# Interface edits in a minibinder against YbgC

The target is the acyl-CoA thioester hydrolase YbgC from Gammaproteobacteria.

Target sequence: MSFTLEQRVYIEDTDFGGIVYYVNYLKFMERARTEMLRSFGFSQQSLSADNVLFVVSQLESRYLQPACLDDELLVEAAIEASGAAKLLFKQSIRRKSDSELLCTAHVTVVCVSADSKKPRRLPSGLKMCVSETIELSTDRAGVKGAG

Starting minibinder sequence: GKRRLEVDGSPVELELDGDELTVSRRVSVAALLAEEPDPSRLPIAAAEANAAIAEANPGVRRPESVSLDYPLGADSITSRQRFRRQ

Predicted complex (target, then binder):
């Protein structure tokens, strides 16, 4: 149902030697979305080779509590809905040590042709995995959905 | 009230409503691609550009929220940040 990426906060992520610069939460969440798609068998490189690119068309994030240097973060990505060319992600970031909710977001990504940047349909294999993830847990053992 | 500024040739809108400051900017896609050629990174680059404007003002804190809007095929990305004014 969801994918979680563990991310430690390093000094390069902070803007005062202690607190994560807020734009970097967007980068952490982008990595979580990337790894979720990889777990379905769709790496960035393989998508690019197939002339597929995902572009964020809308994002809204809320910053509830600061993440601090050396925190271990649980960066979650879940696909809430899909359309012909769109995925709607619901994301959160929690601190592992105390489970405190630090950041929430909704992110709409659009599948485009990498060369033309025009919308295109989701690859059919990905659409199948997304449908399974919405209904069932995703199998991460390298097995794609049965087709 | 609303105020409009120009930063690096692009308009920036500041809106103060009670204690809430909203900073809005339309950031050129062509300008962003000149510095970051990977289009999948455009929303992050746009957020960074708008954050730099807000941070230049004294007393700026971490925003409460950020929104980005990039209609596909548009020449610009709209970036909006909301802060509580000190």
């Amino acid at each position: 149902m969801s994918f979680t990426l563990e991310q430690r906060v390093y000094i390069e992520d902070t803007d005062f030697g202690g607190i994560v610069y807020y734009v970097n939460y967007l980068k952490f969440m982008e990595r979580a979305r990337t790894e979720m798609l990889r777990s379905f068998g769709f790496s960035q490189q393989s998508l690019s080779a197939d002339n597929v690119l995902f572009v964020v068309s809308q994002l809204e994030s809320r910053y509830l509590q600061p993440a601090c240097l050396d925190d271990e973060l649980l960066v979650e990505a879940a696909i809430e809905a899909s359309g012909a060319a769109k995925l709607l992600f619901k994301q959160s970031i929690r601190r592992k040590s105390d489970s405190e909710l630090l950041c929430t977001a909704h992110v709409t990504v659009v599948c485009v042709s990498a060369d033309s940047k025009k919308p295109r349909r989701l690859p059919s294999g990905l659409k199948m995995c997304v449908s399974e993830t919405i209904e069932l847990s995703t199998d991460r053992a390298g097995v794609k959905g049965a087709g | 009230g609303k105020r409009r500024l120009e930063v690096d040739g692009s308009p920036v809108e500041l809106e103060l409503d009670g204690d809430e400051l909203t900073v809005s900017r339309r950031v050129s896609v062509a300008a962003l691609l000149a510095e970051e050629p990977d289009p999948s990174r455009l929303p992050i680059a746009a957020a960074e550009a708008n954050a730099a404007i807000a941070e230049a003002n004294p007393g700026v804190r971490r925003p409460e929220s950020v929104s980005l809007d990039y209609p596909l095929g548009a020449d610009s990305i709209t970036s909006r940040q909301r802060f509580r004014r000190q």

All structures and outcomes described here are computed predictions, and none has been measured in an experiment.

## The binder's pairing strand and its surroundings

The first candidate changes Y to S at position 70 and L to Y at position 72, in the loop after binder strand 4. Y70 lies against target V55 and S57, and L72 against target V55, V110 and P119. Predicted affinity falls. S70 keeps a backbone hydrogen bond to target S57, but Y72 rests on target K118 and P119. Leaving the two nonpolar valines probably accounts for the cost.

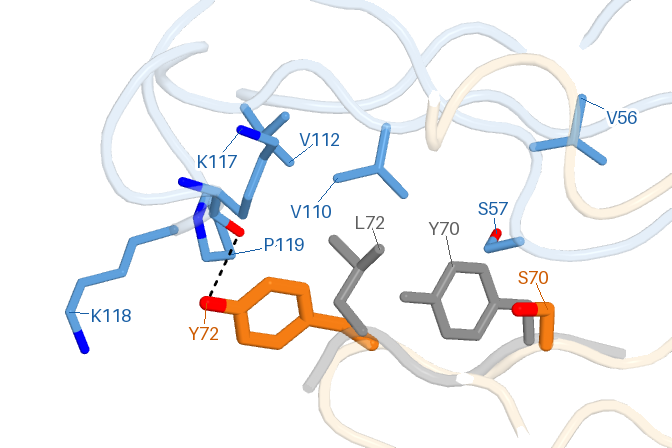
Y to S at position 70 and L to Y at position 72 near target S57, V110 and P119, with old side chains gray, new ones orange and target residues blue. Each close-up shows one of several predicted models, with close polar atoms joined by dashes; the description keeps to bonds found in a majority of the models.

The next candidate edits the same starting residues over that valine-rich patch, with Y to Q at position 70 and L to V at position 72. Predicted binding is unchanged, and the starting design stays. Q70 keeps only its backbone bond, while V72 touches target V110 and P119. Contact with target V55 therefore seems dispensable here.

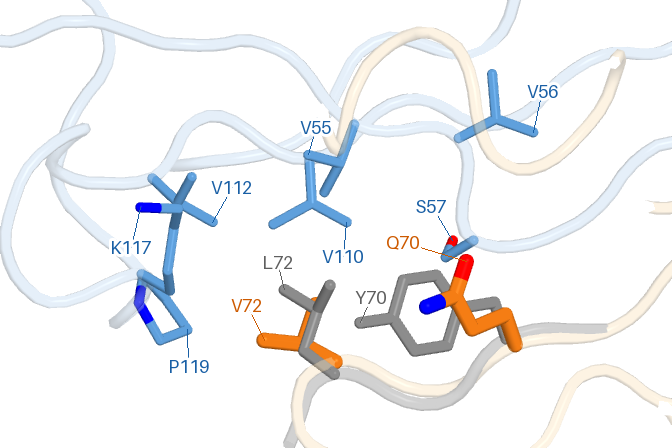
Y to Q at position 70 and L to V at position 72, beside target V55, S57, V110 and P119.

R to H at position 62 is paired with L to R at position 68. Binder R62 has no lasting target contact, whereas L68 meets target L59 through both backbone and side chain. The calculation strongly disfavors the pair and finds no reliable bound arrangement. A charge in place of the packed leucine is the likelier cause, though neither edit is isolated.

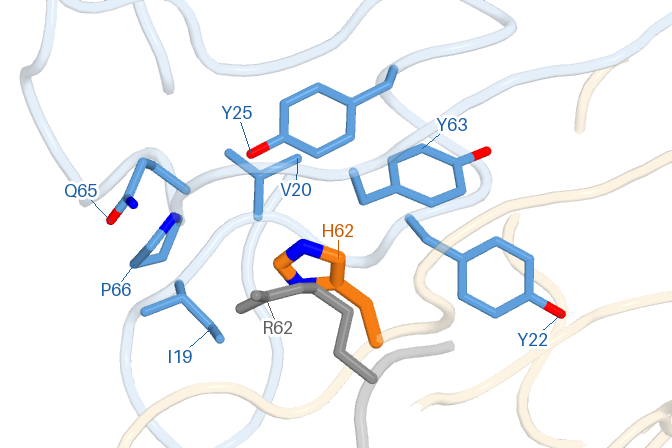
R to H at position 62, near target V20, Y22 and Y63.

Another candidate changes S to R at position 67 and Y to M at position 70. S67 touches target E60, and Y70 covers target V55 and S57. Predicted affinity rises, making this the best design so far. R67 forms a salt bridge with target E60 and, like binder D69, hydrogen-bonds to target Q58. M70 settles against target V56 and S57. Either the charge pairing or methionine's flexible fit could be responsible.

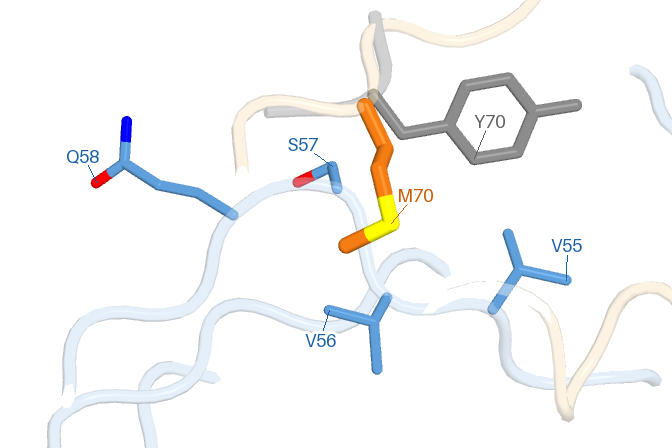
Y to M at position 70, against target V55, V56, S57 and Q58.

In binder strand 5, F to G at position 83 removes a ring that makes no persistent contact with the target. Predicted binding is greatly reduced, and the binder can no longer be placed with confidence. The phenylalanine may support the binder's own fold, and glycine generally weakens strands.

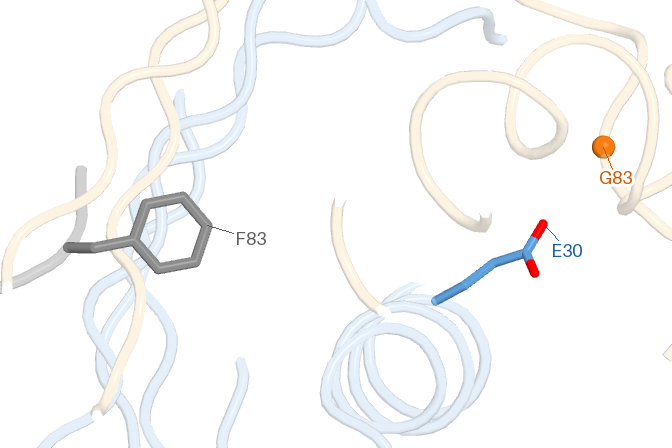
F to G at position 83, overlaid on the earlier design's pose, with target E30.

## Binder helix 2 and the neighboring sheet

One candidate combines E to Q at position 48, A to M at position 52, R to N at position 62 and Q to N at position 81. E48 touches target V23 and pairs with target K27, while A52 grazes target Y21. Binder R62 now hydrogen-bonds to the target Y63 backbone, and Q81 to target Y22. Predicted binding is unchanged, so none is kept. Q48 loses the salt bridge, M52 and N81 behave like their predecessors, and N62 bonds to the backbone of target V20 and Y22. Gains and losses may cancel.

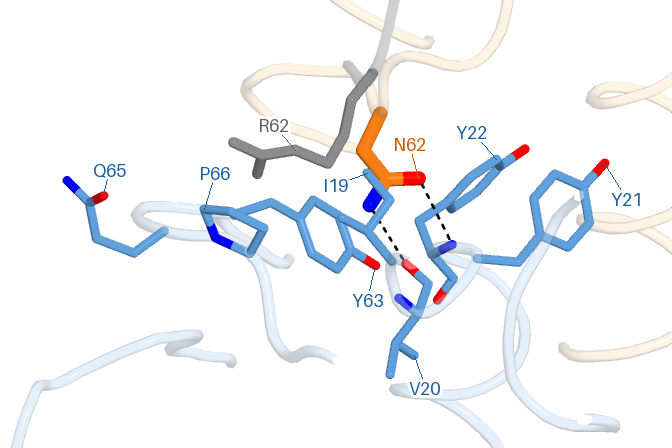
R to N at position 62, among target V20, Y21, Y22 and Y63.

S to R at position 40 lengthens a helix residue that only brushes target E30, L53, F54 and V55. The edit is computed to be favorable and joins the best design so far. R40 hydrogen-bonds to target Q44 and lies along target L53. Arginine plausibly suits this mixed surface, offering a hydrocarbon stem to the leucine and a polar tip to the glutamine.

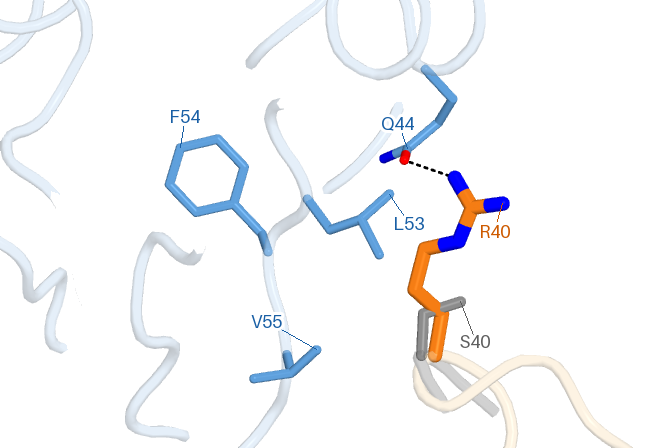
S to R at position 40, beside target Q44, L53, F54 and V55.

R to L at position 40 and M to Y at position 70 replace that arginine and the methionine on target V56 and S57. This candidate is expected to be a much weaker binder. L40 retains target L53 but cannot hydrogen-bond to Q44, Y70 returns to target V55 and S57, and binder R41 sits near the like charge of target K27. Both edits may contribute.

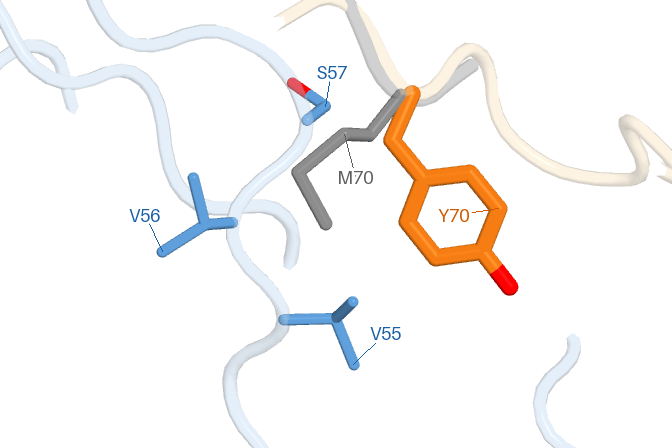
M to Y at position 70, against target V55, V56 and S57.

R to A at position 67 trims the side chain that pairs with target E60. Predicted affinity holds about level, and R67 stays. A67 scarcely reaches the target, and binder D69 loses its bond to target Q58. These polar contacts appear to add little, which suggests that M70 supplies more of the earlier joint gain.

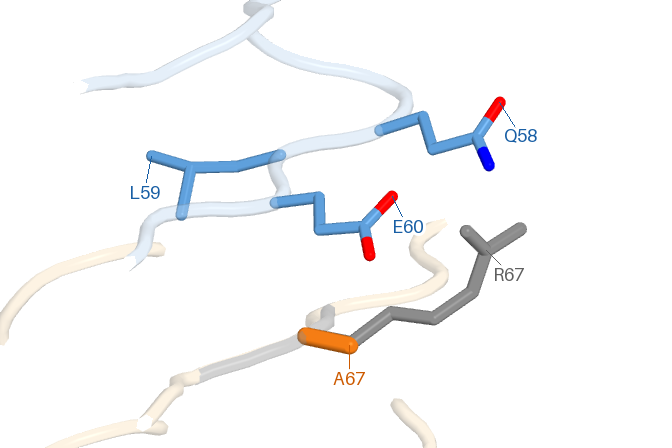
R to A at position 67, opposite target Q58, L59 and E60.

A to S at position 47 adds a hydroxyl to a residue resting on target V23. The edit is computed to be neutral and is not adopted. S47 still touches that valine, whose nonpolar side chain presumably offers the hydroxyl nothing.

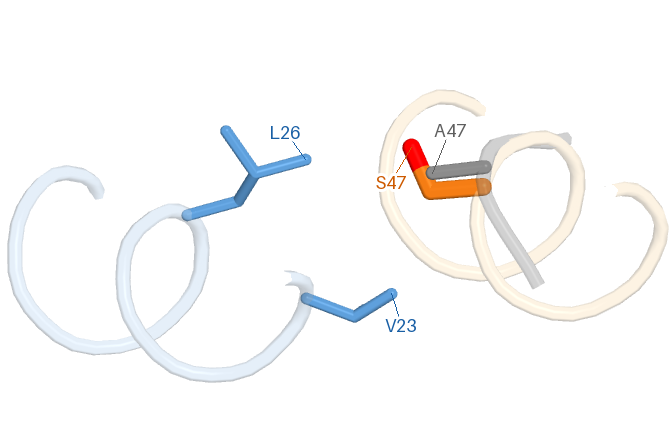
A to S at position 47, near target V23 and L26.

R to M at position 40 alters only the residue that engages target Q44 and L53. Predicted binding is reduced. M40 touches both but makes no hydrogen bond, and binder I44 slips off target V23 and L26. As with leucine, nonpolar contact seems an inadequate substitute for arginine's polar tip.

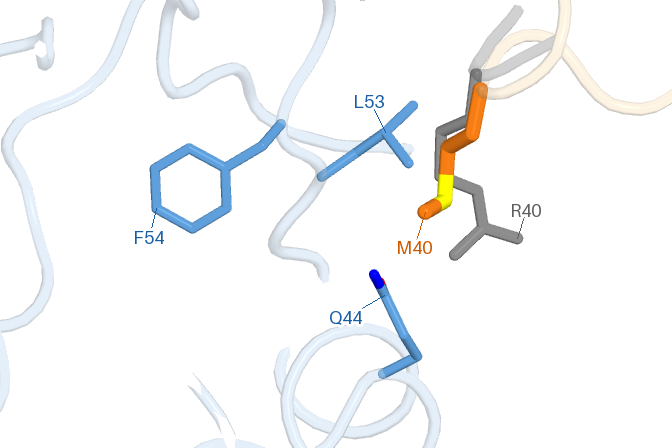
R to M at position 40, beside target Q44, L53 and F54.

A broader candidate changes I to L at position 44, P to A at position 63, L to Q at position 68 and L to P at position 72. I44 covers target V23, L26 and K27, and P63 meets target Y22 and Y63. L68 pairs with the target L59 backbone, and L72 sits on target V110, V112 and P119. Predicted affinity falls sharply, and no dependable complex emerges. Several anchors are probably disturbed together, so no single edit can be blamed.

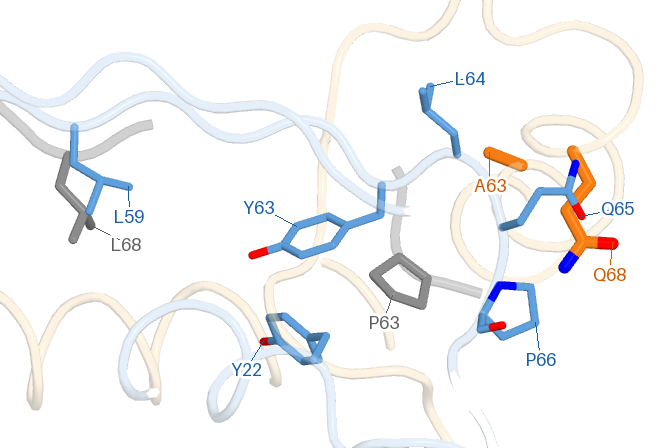
L to Q at position 68 and P to A at position 63, overlaid on the earlier design's pose, with target Y22, L59 and Y63.

## Around target Y21, Y22 and the adjoining strand

The next edits are A to I at position 47, N to A at position 50, E to T at position 64 and F to G at position 83. A47 touches target V23, and E64 pairs with the target Y63 backbone. N50 skims target Y22, on which F83 now rests. The set is computed to be strongly unfavorable. I47 adds target L26 and T64 keeps the backbone bond, but A50 and G83 make no lasting contact. The binder shifts, and M70 loses its packing. The glycine is the main suspect, given its earlier effect alone.

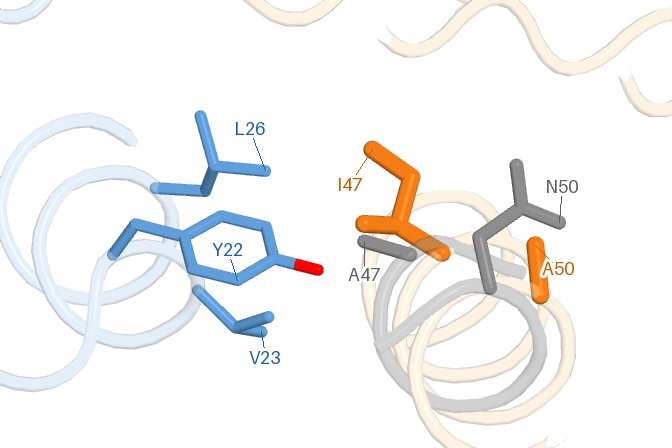
A to I at position 47 and N to A at position 50, near target Y22, V23 and L26.

Another set changes R to V at position 3, L to R at position 16, A to V at position 47 and Q to F at position 81. R3 and L16 do not engage the target, A47 meets target V23, and Q81 touches and hydrogen-bonds to target Y22. Predicted binding is improved, and all four edits enter the best design so far. V47 spans target V23 and L26, F81 lies against target Y22, and binder E55 gains hydrogen bonds to target Y21 and Y22. Since V3 and R16 stay out of contact, the gain probably arises around positions 47 and 81, though the effects are not separated.

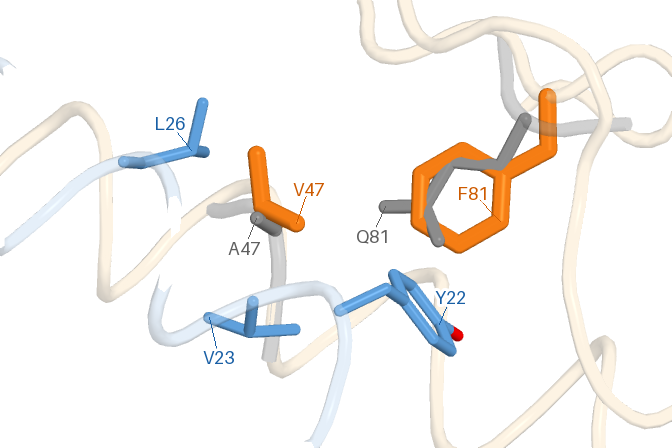
A to V at position 47 and Q to F at position 81, against target Y22, V23 and L26.

A to E at position 49 adds a charge at a helix site with no regular target partner. The calculation disfavors it. E49 also stays out of contact, so direct interactions do not explain the result. An indirect effect is possible, as binder E55 loses its bond to target Y22 and binder R82 nears the like charge of target R62.

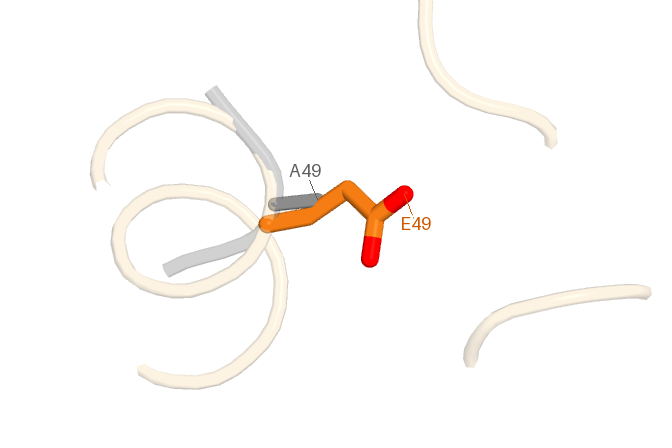
A to E at position 49, with no target residue close enough to draw.

E to L at position 55 comes with F to I at position 81. E55 bonds to target Y21 and Y22, and F81 leans on the latter. Predicted affinity falls. I81 still reaches target Y22, but L55 disengages, making the lost hydrogen bonds a plausible cause.

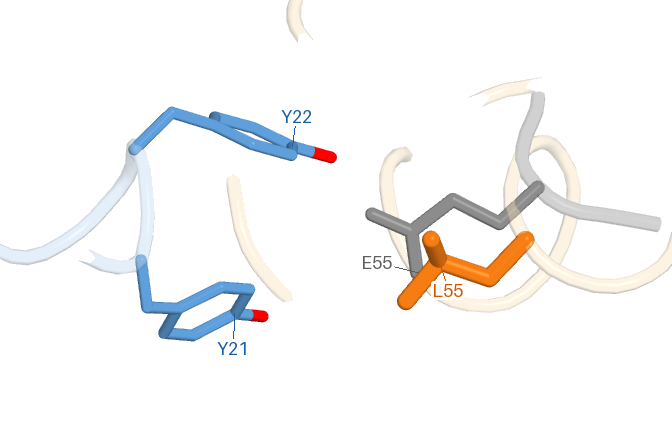
E to L at position 55, beside target Y21 and Y22.

On the pairing strand, S to Q at position 65 accompanies R to N at position 67. S65 touches target R62, while R67 contacts target Q58 and pairs with target E60. Predicted binding is unchanged, and neither edit is retained. Q65 hydrogen-bonds to target E60, which N67 also touches. The salt bridge again appears optional.

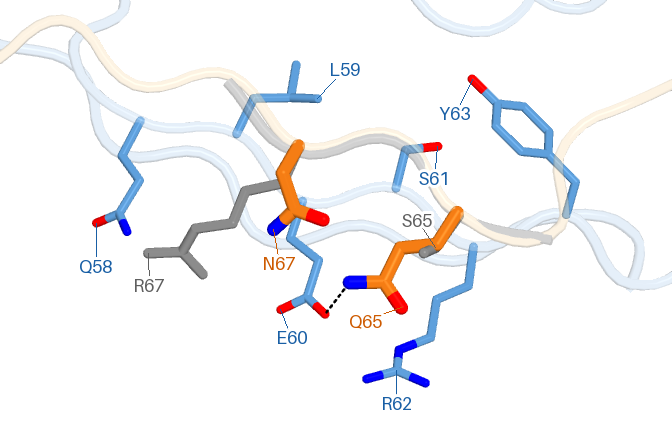
S to Q at position 65 and R to N at position 67, opposite target Q58, E60 and R62.

A further candidate changes V to I at position 47, E to D at position 55, E to T at position 64 and F to L at position 81. V47 covers target V23 and L26, E55 engages target Y21 and Y22, E64 pairs with target Y63, and F81 touches target Y22. It is expected to bind about equally well and is not adopted. I47 keeps target L26, D55 bonds to both tyrosines, T64 preserves the backbone pairing, and L81 rests on target Y22. Chemical character seems to matter more here than exact shape.

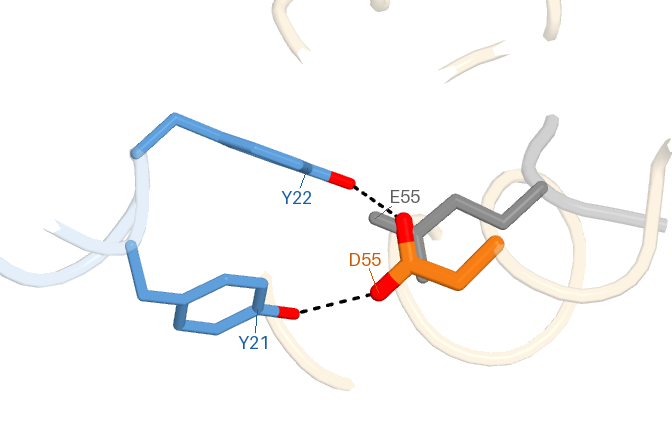
E to D at position 55, beside target Y21 and Y22.

## The interface as a whole

The best design overall carries R to V at position 3, L to R at position 16, S to R at position 40, A to V at position 47, S to R at position 67, Y to M at position 70 and Q to F at position 81. It is expected to be a much stronger binder than the starting design, and its interface is predicted with confidence.

Final sequence: GKVRLEVDGSPVELERDGDELTVSRRVSVAALLAEEPDPRRLPIAAVEANAAIAEANPGVRRPESVRLDMPLGADSITSRFRFRRQ

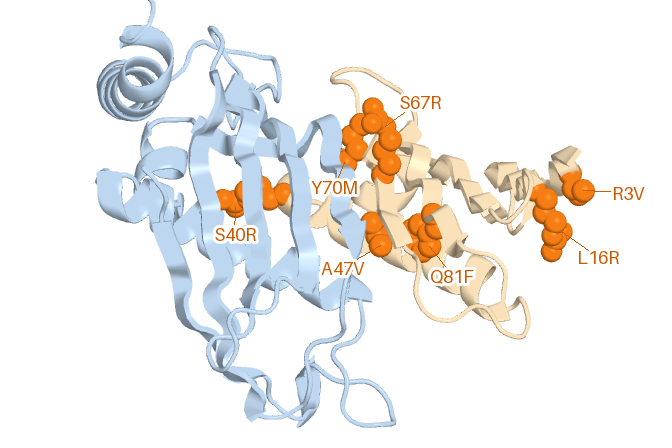
The final complex, with the target pale blue, the binder pale orange and side chains that differ from the start as orange spheres.

The predictions favor a binder whose backbone at positions 64, 66, 68 and 70 pairs with target Y63, S61, L59 and S57, extending the target's sheet. Nonpolar side chains flank this pairing: leucine at 68, methionine at 70 and an aliphatic residue at 72 against target V110 and P119. Binder I44 and a branched residue at 47 cover target V23 and L26, while P63 and a hydrophobic residue at 81 meet target Y22.

The favored polar contacts are arginine at 40, reaching target Q44, and an acidic residue at 55, reaching target Y21 and Y22. Salt bridges from binder positions 48 and 67 appear dispensable. The predictions argue against glycine at 83, glutamate at 49 and nonpolar replacements for R40. With less certainty, because these edits come only in combinations, they also disfavor leucine at 55, polar or charged residues at 68, and tyrosine or proline at 72.